# Nanobody mutations at the interface with CcmA

The target is cell shape determination protein CcmA from Bacteria division WOR-3, possibly a single domain of it.

Target sequence: MNKDDKIDSVIGKSTTIHGDVKVNGSIKVDGKVEGNVTSKESALIGKESTVKGNISCRSAVVGGKVQGNINAQDVIEFQSGAEMYGDVVCKGLIVEKGVFFEGNCRMSQETKESNK

Starting nanobody, numbered sequentially rather than by an antibody scheme: DVQLVESGGGLVQPGGSLRLSCAASGRTFSNYAMGWFRQAPGKAREFVVAILNGSLLIDAVSLEGRFTISRDNAKNTVYLQINSLRPEDTAVYYCASTEQGRLRFRRLGGDFDYWGQGTLVTVSS

Co-folded model of the target and the binder:
């Protein structure tokens, strides 16, 4: 869980979007998106939200359902209760127990990173 | 405590295949994440593949799907199948495991609690 992300956009729980969403900063999705989500920073997918489409971001925290692929430049975290249907590319992966995952995760590396 | 013992390493020719085994003792596999790492001479240890809770498969993009993990819970054993071997696959291969309910992986390391001693794979003509 990120400590202090600046959220530029919030899609509320009662909102459904048909179409692609592009944010130059971070986005919190608490509703439903049927389309691709592109964020230059963090994509936070809330526990009751659904994204049907691909997600491109630097980092992601997934608590809800994603049907599509996720391409992250850094870390993806899947929280308990999350459902992932598709493939994931990232540099680091955090997975809690209770995550449903149908697909593969592939880890990439572009820069050397010290573990702490 | 968990103890991990790798076996199956050896000398193989380029283009060949090899299956490594990792026998675990001390705990059951049903709740563990298991993975394979490797370390080539003069290089940092790197992630190869992992399996979480029997279903989530995690691999490395640069290895292009040539490495497959599988497990046999009845024998408390995981396997690494290495196909289309190349000279750059020469390394000591380590089995690793964790029982933590929150797992963290990175290409050049991971939060695995237990590590085996390693088994050497040499790919040479």
């Amino acid at each position: 869980m990120n400590k202090d992300d600046k959220i530029d956009s919030v899609i509320g729980k009662s909102t459904t979007i048909h179409g692609d969403v592009k944010v130059n900063g971070s986005i919190k999705v608490d509703g439903k998106v049927e389309g691709n989500v592109t964020s230059k920073e963090s994509a936070l997918i809330g526990k009751e939200s659904t994204v049907k489409g691909n997600i491109s971001c630097r980092s992601a925290v997934v608590g809800g359902k994603v049907q599509g692929n996720i391409n992250a430049q850094d870390v993806i975290e899947f929280q308990s209760g999350a459902e992932m249907y598709g493939d994931v590319v990232c540099k680091g992966l955090i997975v809690e127990k209770g995550v449903f995952f149908e697909g593969n995760c592939r880890m990439s590396q572009e820069t050397k990173e010290s573990n702490k | 405590d968990v103890q991990l013992v790798e076996s199956g390493g050896g000398l193989v020719q380029p283009g060949g295949s090899l299956r490594l085994s990792c026998a675990a003792s001390g705990r059951t596999f049903s709740n563990y994440a298991m993975g394979w790492f490797r370390q080539a001479p003069g290089k940092a240890r790197e992630f190869v593949v992992a399996i979480l809770n029997g279903s989530l498969l995690i691999d490395a993009v640069s290895l292009e799907g040539r490495f497959t993990i599988s497990r046999d819970n009845a024998k408390n054993t995981v396997y690494l199948q290495i196909n289309s071997l190349r000279p750059e696959d020469t390394a000591v291969y380590y089995c690793a495991s964790t029982e933590q309910g929150r797992l963290r992986f990175r290409r050049l390391g991971g939060d695995f609690d237990y590590w085996g001693q390693g088994t050497l794979v040499t790919v040479s003509s």

Every structure and every effect on binding described here is a computed prediction, not a measurement.

## CDR3 and CDR2 along the target's strands

Q: In CDR3, the nanobody's R106 forms a salt bridge with the target's D74. What does R106→Q do?

A: Predicted affinity is about the same, so the starting design remains the reference, the best design so far. Glutamine only grazes the target's K91 and M107, which suggests the salt bridge is dispensable.

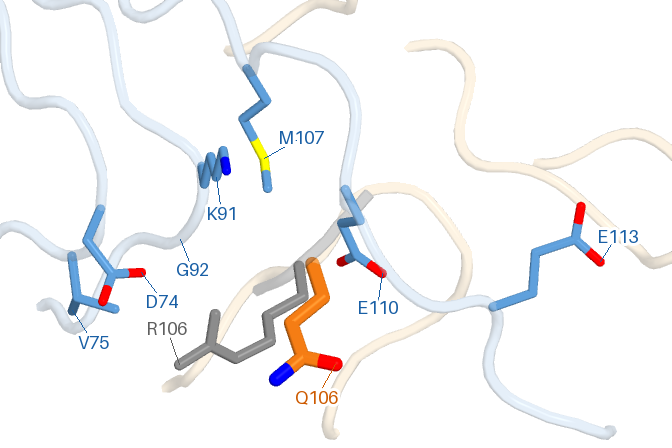
R106→Q near the target's D74, K91 and M107, with the old side chain gray, the new one orange and target residues blue. Throughout, dashed lines are the polar contacts of just the one model drawn; the description keeps to bonds found in a majority of the models.

Q: The nanobody's L56 rests against the target's F101, and its D111 has no steady contact. Its F105 meets the target's L93 and M107, with a backbone hydrogen bond to L93. How does L56→P/F105→G/D111→Q fare?

A: Predicted affinity is far lower, and the complex cannot be modelled reliably. Lost hydrophobic surface and an altered backbone are plausible causes, but no single mutation can be blamed.

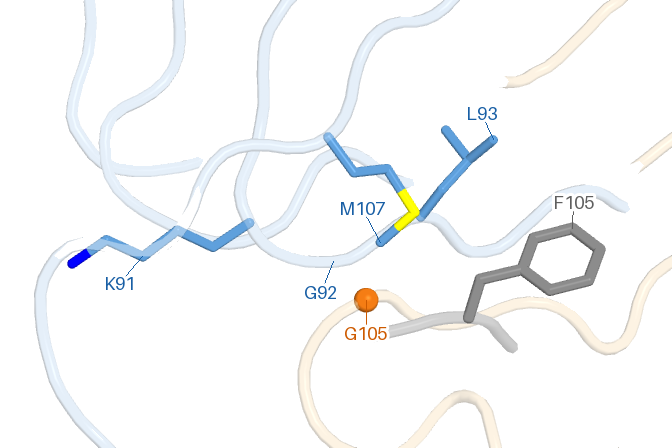
F105→G laid onto the reference pose, near the target's L93 and M107.

Q: In CDR2, I58 nestles against the target's L93, C105 and M107. What follows from I58→F?

A: This step is predicted to impair binding. Its pose is uncertain, but the site may be sensitive to shape and unable to accommodate a ring.

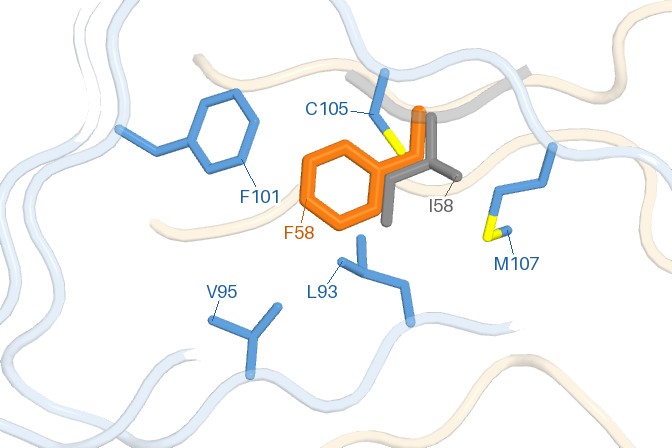
I58→F among the target's L93, C105 and M107.

Q: G110 in CDR3 makes no lasting contact with the target. What about G110→F?

A: Predicted affinity is lower, with no dependable pose. Contacts do not explain this, though the loop may need glycine's flexibility.

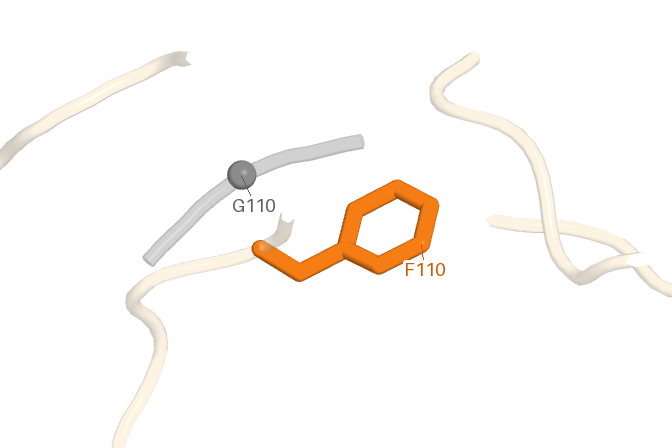
G110→F, with no target residue close enough to draw.

Q: The nanobody's D59 makes backbone hydrogen bonds with the target's C105 and M107, and a salt bridge with the target's R106. What is the effect of D59→P?

A: It is predicted to impair binding and leaves the pose in doubt. Proline has neither a backbone NH nor a charge, so it probably disrupts both interactions.

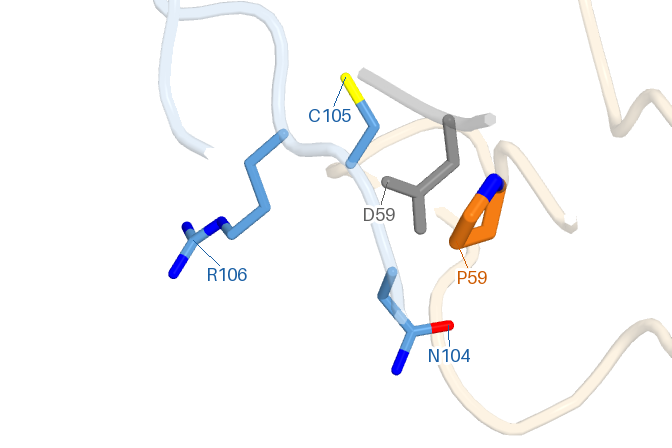
D59→P beside the target's N104, C105 and R106.

Q: The nanobody's I58 contacts the target's L93, C105 and M107, while its T98 has no steady partner and its Q100 skims the target's K97. How does I58→L/T98→V/Q100→I compare?

A: Predicted affinity drops, and no reliable pose emerges. This step alone cannot separate the change at 58 from the two in CDR3.

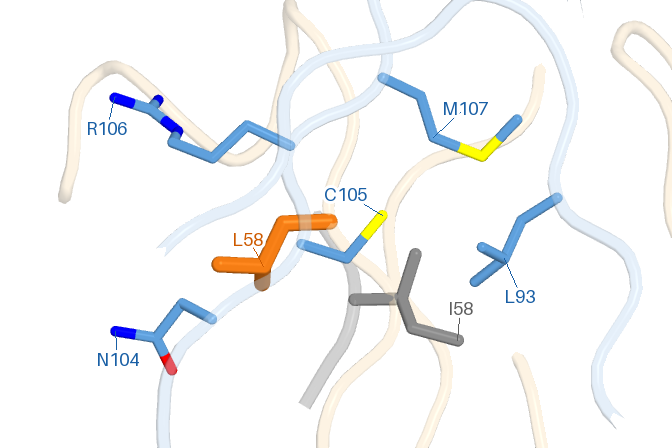
I58→L laid onto the reference pose, near the target's L93, C105 and M107.

Q: What happens when R106→H replaces the nanobody's arginine that pairs with the target's D74?

A: Predicted binding is essentially unchanged, and the reference stays. Histidine lies against the target's K91 and G92, while the nanobody's Y32 and N53 gain hydrogen bonds to the backbone of the target's E96 and V99, respectively. Position 106 appears tolerant of different polar side chains.

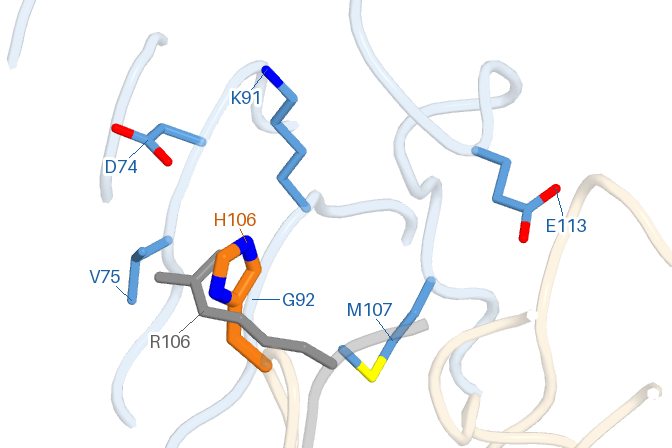
R106→H near the target's D74, K91 and G92.

Q: E99 in CDR3 only brushes the target's K97. What does E99→D change?

A: Predicted affinity holds roughly level, so the mutation is not kept. The shorter aspartate has no steady contact, but there was probably little to lose.

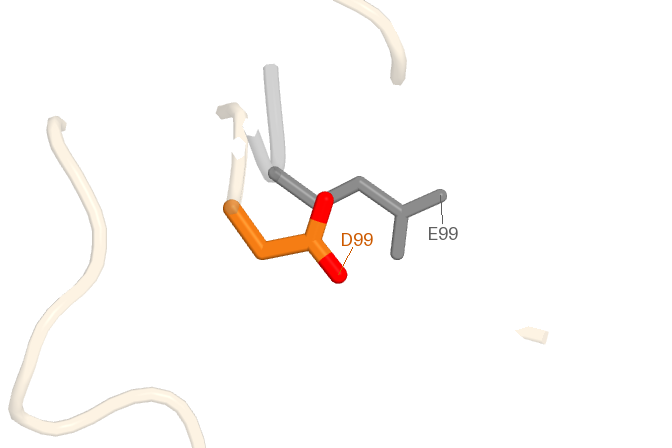
E99→D, with no target residue near enough to show.

Q: The nanobody's L56 touches the target's F101, its R104 lies on I94, and its F105 meets L93 and M107. How does L56→K/R104→G/F105→W turn out?

A: The combination is predicted to impair binding severely, and its pose is unreliable. It puts a charge at one hydrophobic contact, removes another and enlarges a third, any of which could contribute.

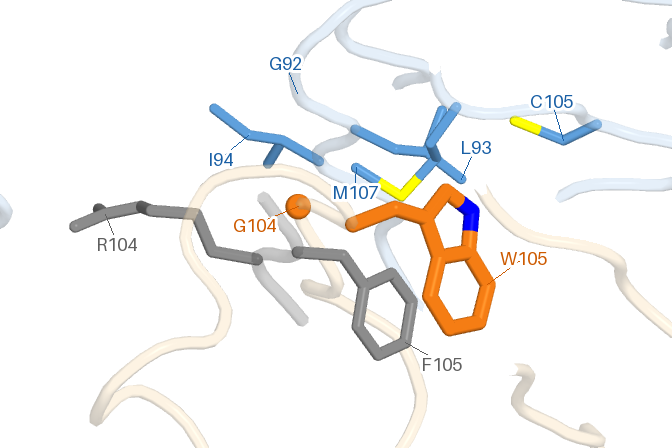
R104→G/F105→W laid onto the reference pose, near the target's L93, I94 and M107.

## The hydrophobic face around L93 and F101

Q: With the nanobody's L56 against the target's F101, what does L56→R do alone?

A: Predicted affinity is lower. No trustworthy pose is available, but a charged side chain likely makes a poor neighbour for this aromatic ring.

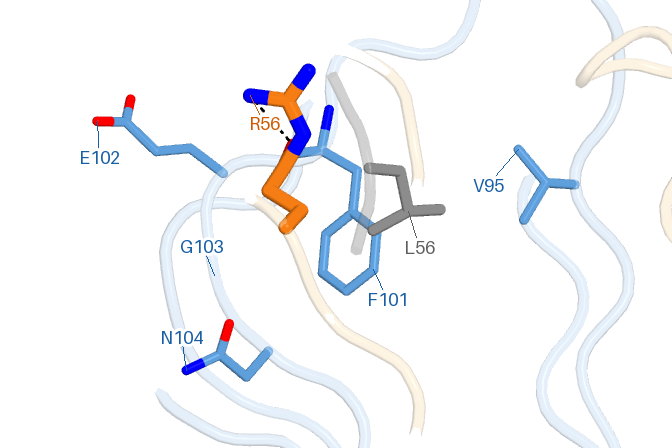
L56→R near the target's V95 and F101.

Q: What about I58→L by itself, where the nanobody's isoleucine touches the target's L93, C105 and M107?

A: It is predicted to impair binding. Leucine keeps the contacts with L93 and C105 but loses M107. Since the two side chains are isomers, the position of the branch seems to matter. This mutation may also account for some of the loss in the earlier combination containing it.

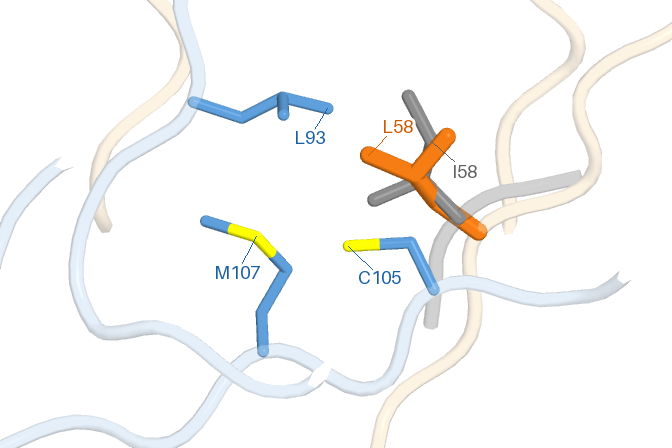
I58→L beside the target's L93, C105 and M107.

Q: The nanobody's L56 has the target's F101 as its one partner. How does L56→F fare?

A: Predicted affinity is higher, and this design becomes the reference. Phenylalanine retains F101 and also reaches the target's G103, N104 and C105. A broad, nonpolar ring probably covers this patch better than leucine, without the cost of burying a charge.

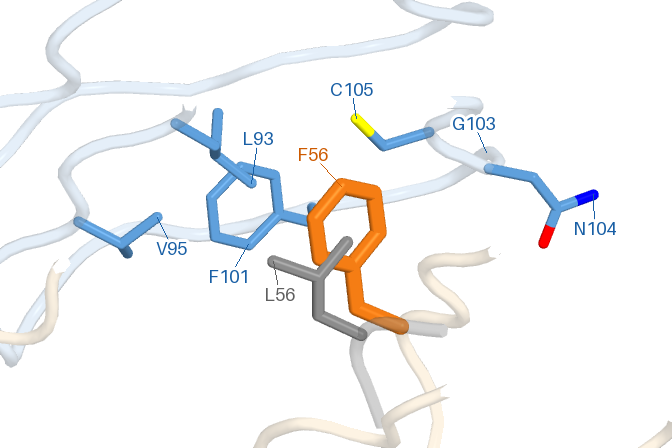
L56→F near the target's F101, G103, N104 and C105.

Q: In CDR3, F105 leans on the target's L93 and M107 and hydrogen-bonds to L93 through the backbone. What comes of F105→I?

A: This step is predicted to improve binding and joins L56→F in the reference. The backbone bond persists, although the side-chain contacts fade in this model. Elsewhere, the nanobody's S62 meets the target's Q109, and its R106 regains the salt bridge with D74. Local contacts do not explain the gain, but a compact, branched residue may let the loop settle better.

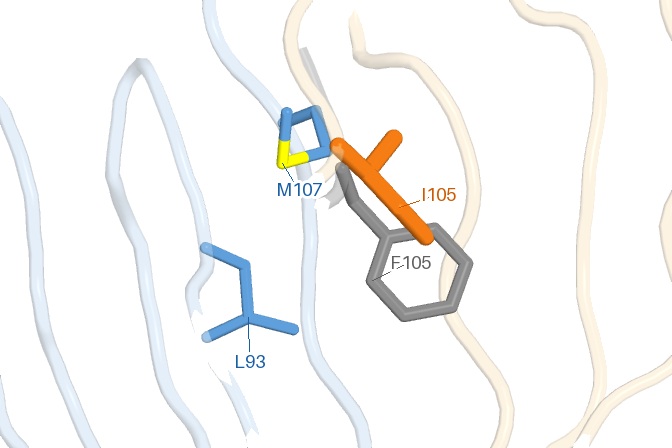
F105→I next to the target's L93 and M107.

## The region around the target's V95

Q: In CDR1, Y32 hydrogen-bonds to the backbone of the target's V95 and E96 and rests on K97. The nanobody's R106 pairs with the target's D74 and touches G92, while its L108 has no steady contact. What does Y32→F/R106→Q/L108→F do?

A: Predicted affinity rises, and all three mutations enter the reference. F32 trades the hydrogen bonds for close contact with V95, E96 and K97. Q106 only grazes the target, and F108 has no steady partner. The nanobody's R107 gains a hydrogen bond to the target's Q109, while its V61 loses side-chain contact with M107.

R106→Q made little difference on the starting design, so the other two are likelier contributors, but neither is tested alone.

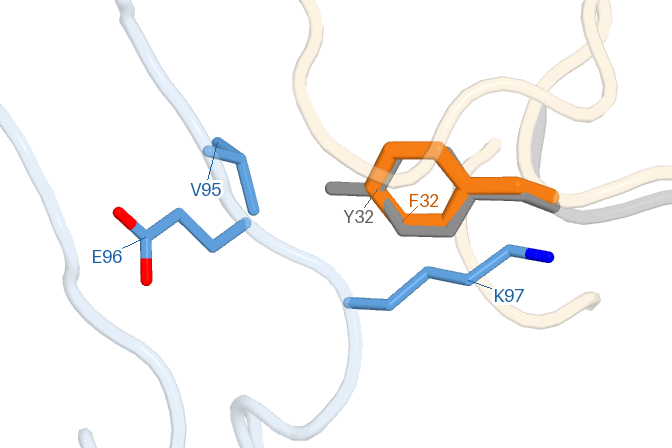
Y32→F beside the target's V95, E96 and K97.

Q: L52 in CDR2 sits against the target's V95. What is the result of L52→S?

A: Predicted affinity is far lower, and the reference stands. The pose is uncertain, but small, polar serine probably cannot replace leucine's hydrophobic cover of V95.

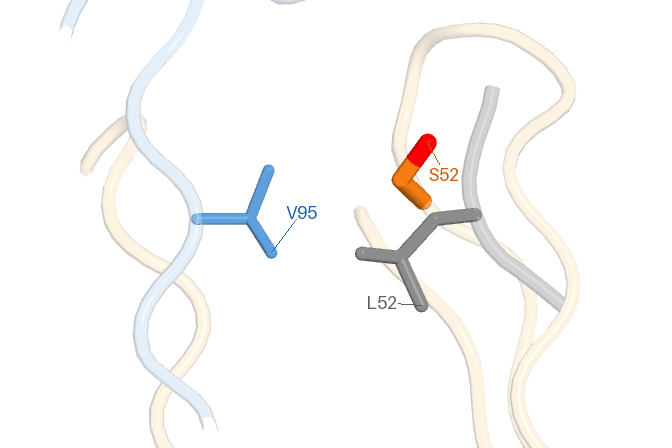
L52→S near the target's V95.

## What the target wants

The best design carries Y32→F/L56→F/F105→I/R106→Q/L108→F. Its predicted affinity is far higher than that of the start, and its interface is modelled with confidence.

Final sequence: DVQLVESGGGLVQPGGSLRLSCAASGRTFSNFAMGWFRQAPGKAREFVVAILNGSFLIDAVSLEGRFTISRDNAKNTVYLQINSLRPEDTAVYYCASTEQGRLRIQRFGGDFDYWGQGTLVTVSS

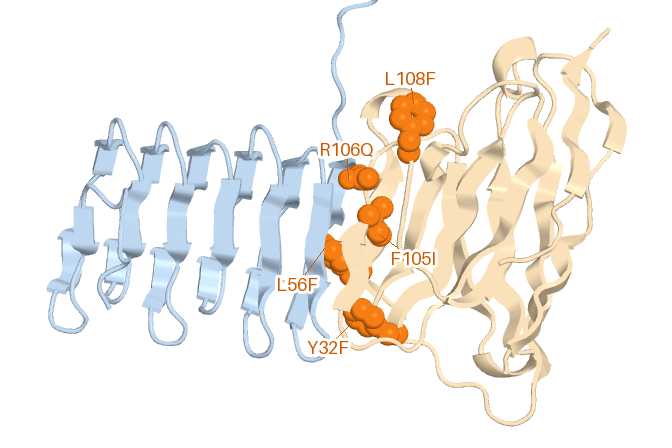
The final complex, with the target pale blue, the nanobody pale orange and side chains that differ from the start as orange spheres.

The predictions favor a binder that pairs its backbone with two stretches of the target. Nanobody residues 57, 59 and 61 bond to the target's C105 and M107, while 101, 103 and 105 bond to K97, V95 and L93, respectively. Salt bridges flank this pairing, from the nanobody's D59 to the target's R106 and from its R102 to E77 and E96, though their value is not isolated.

Hydrophobic fit appears to decide much of the rest. On the nanobody, the models favor leucine at 52 against the target's V95, phenylalanine at 56 against F101, and isoleucine at both 58 and 105, near M107. Phenylalanine at 32 has support only in combination. Positions 99 and 106 tolerate the polar replacements tried.

The predictions argue against serine at 52, a positive charge at 56, leucine or phenylalanine at 58, proline at 59, and a bulky ring in place of G110.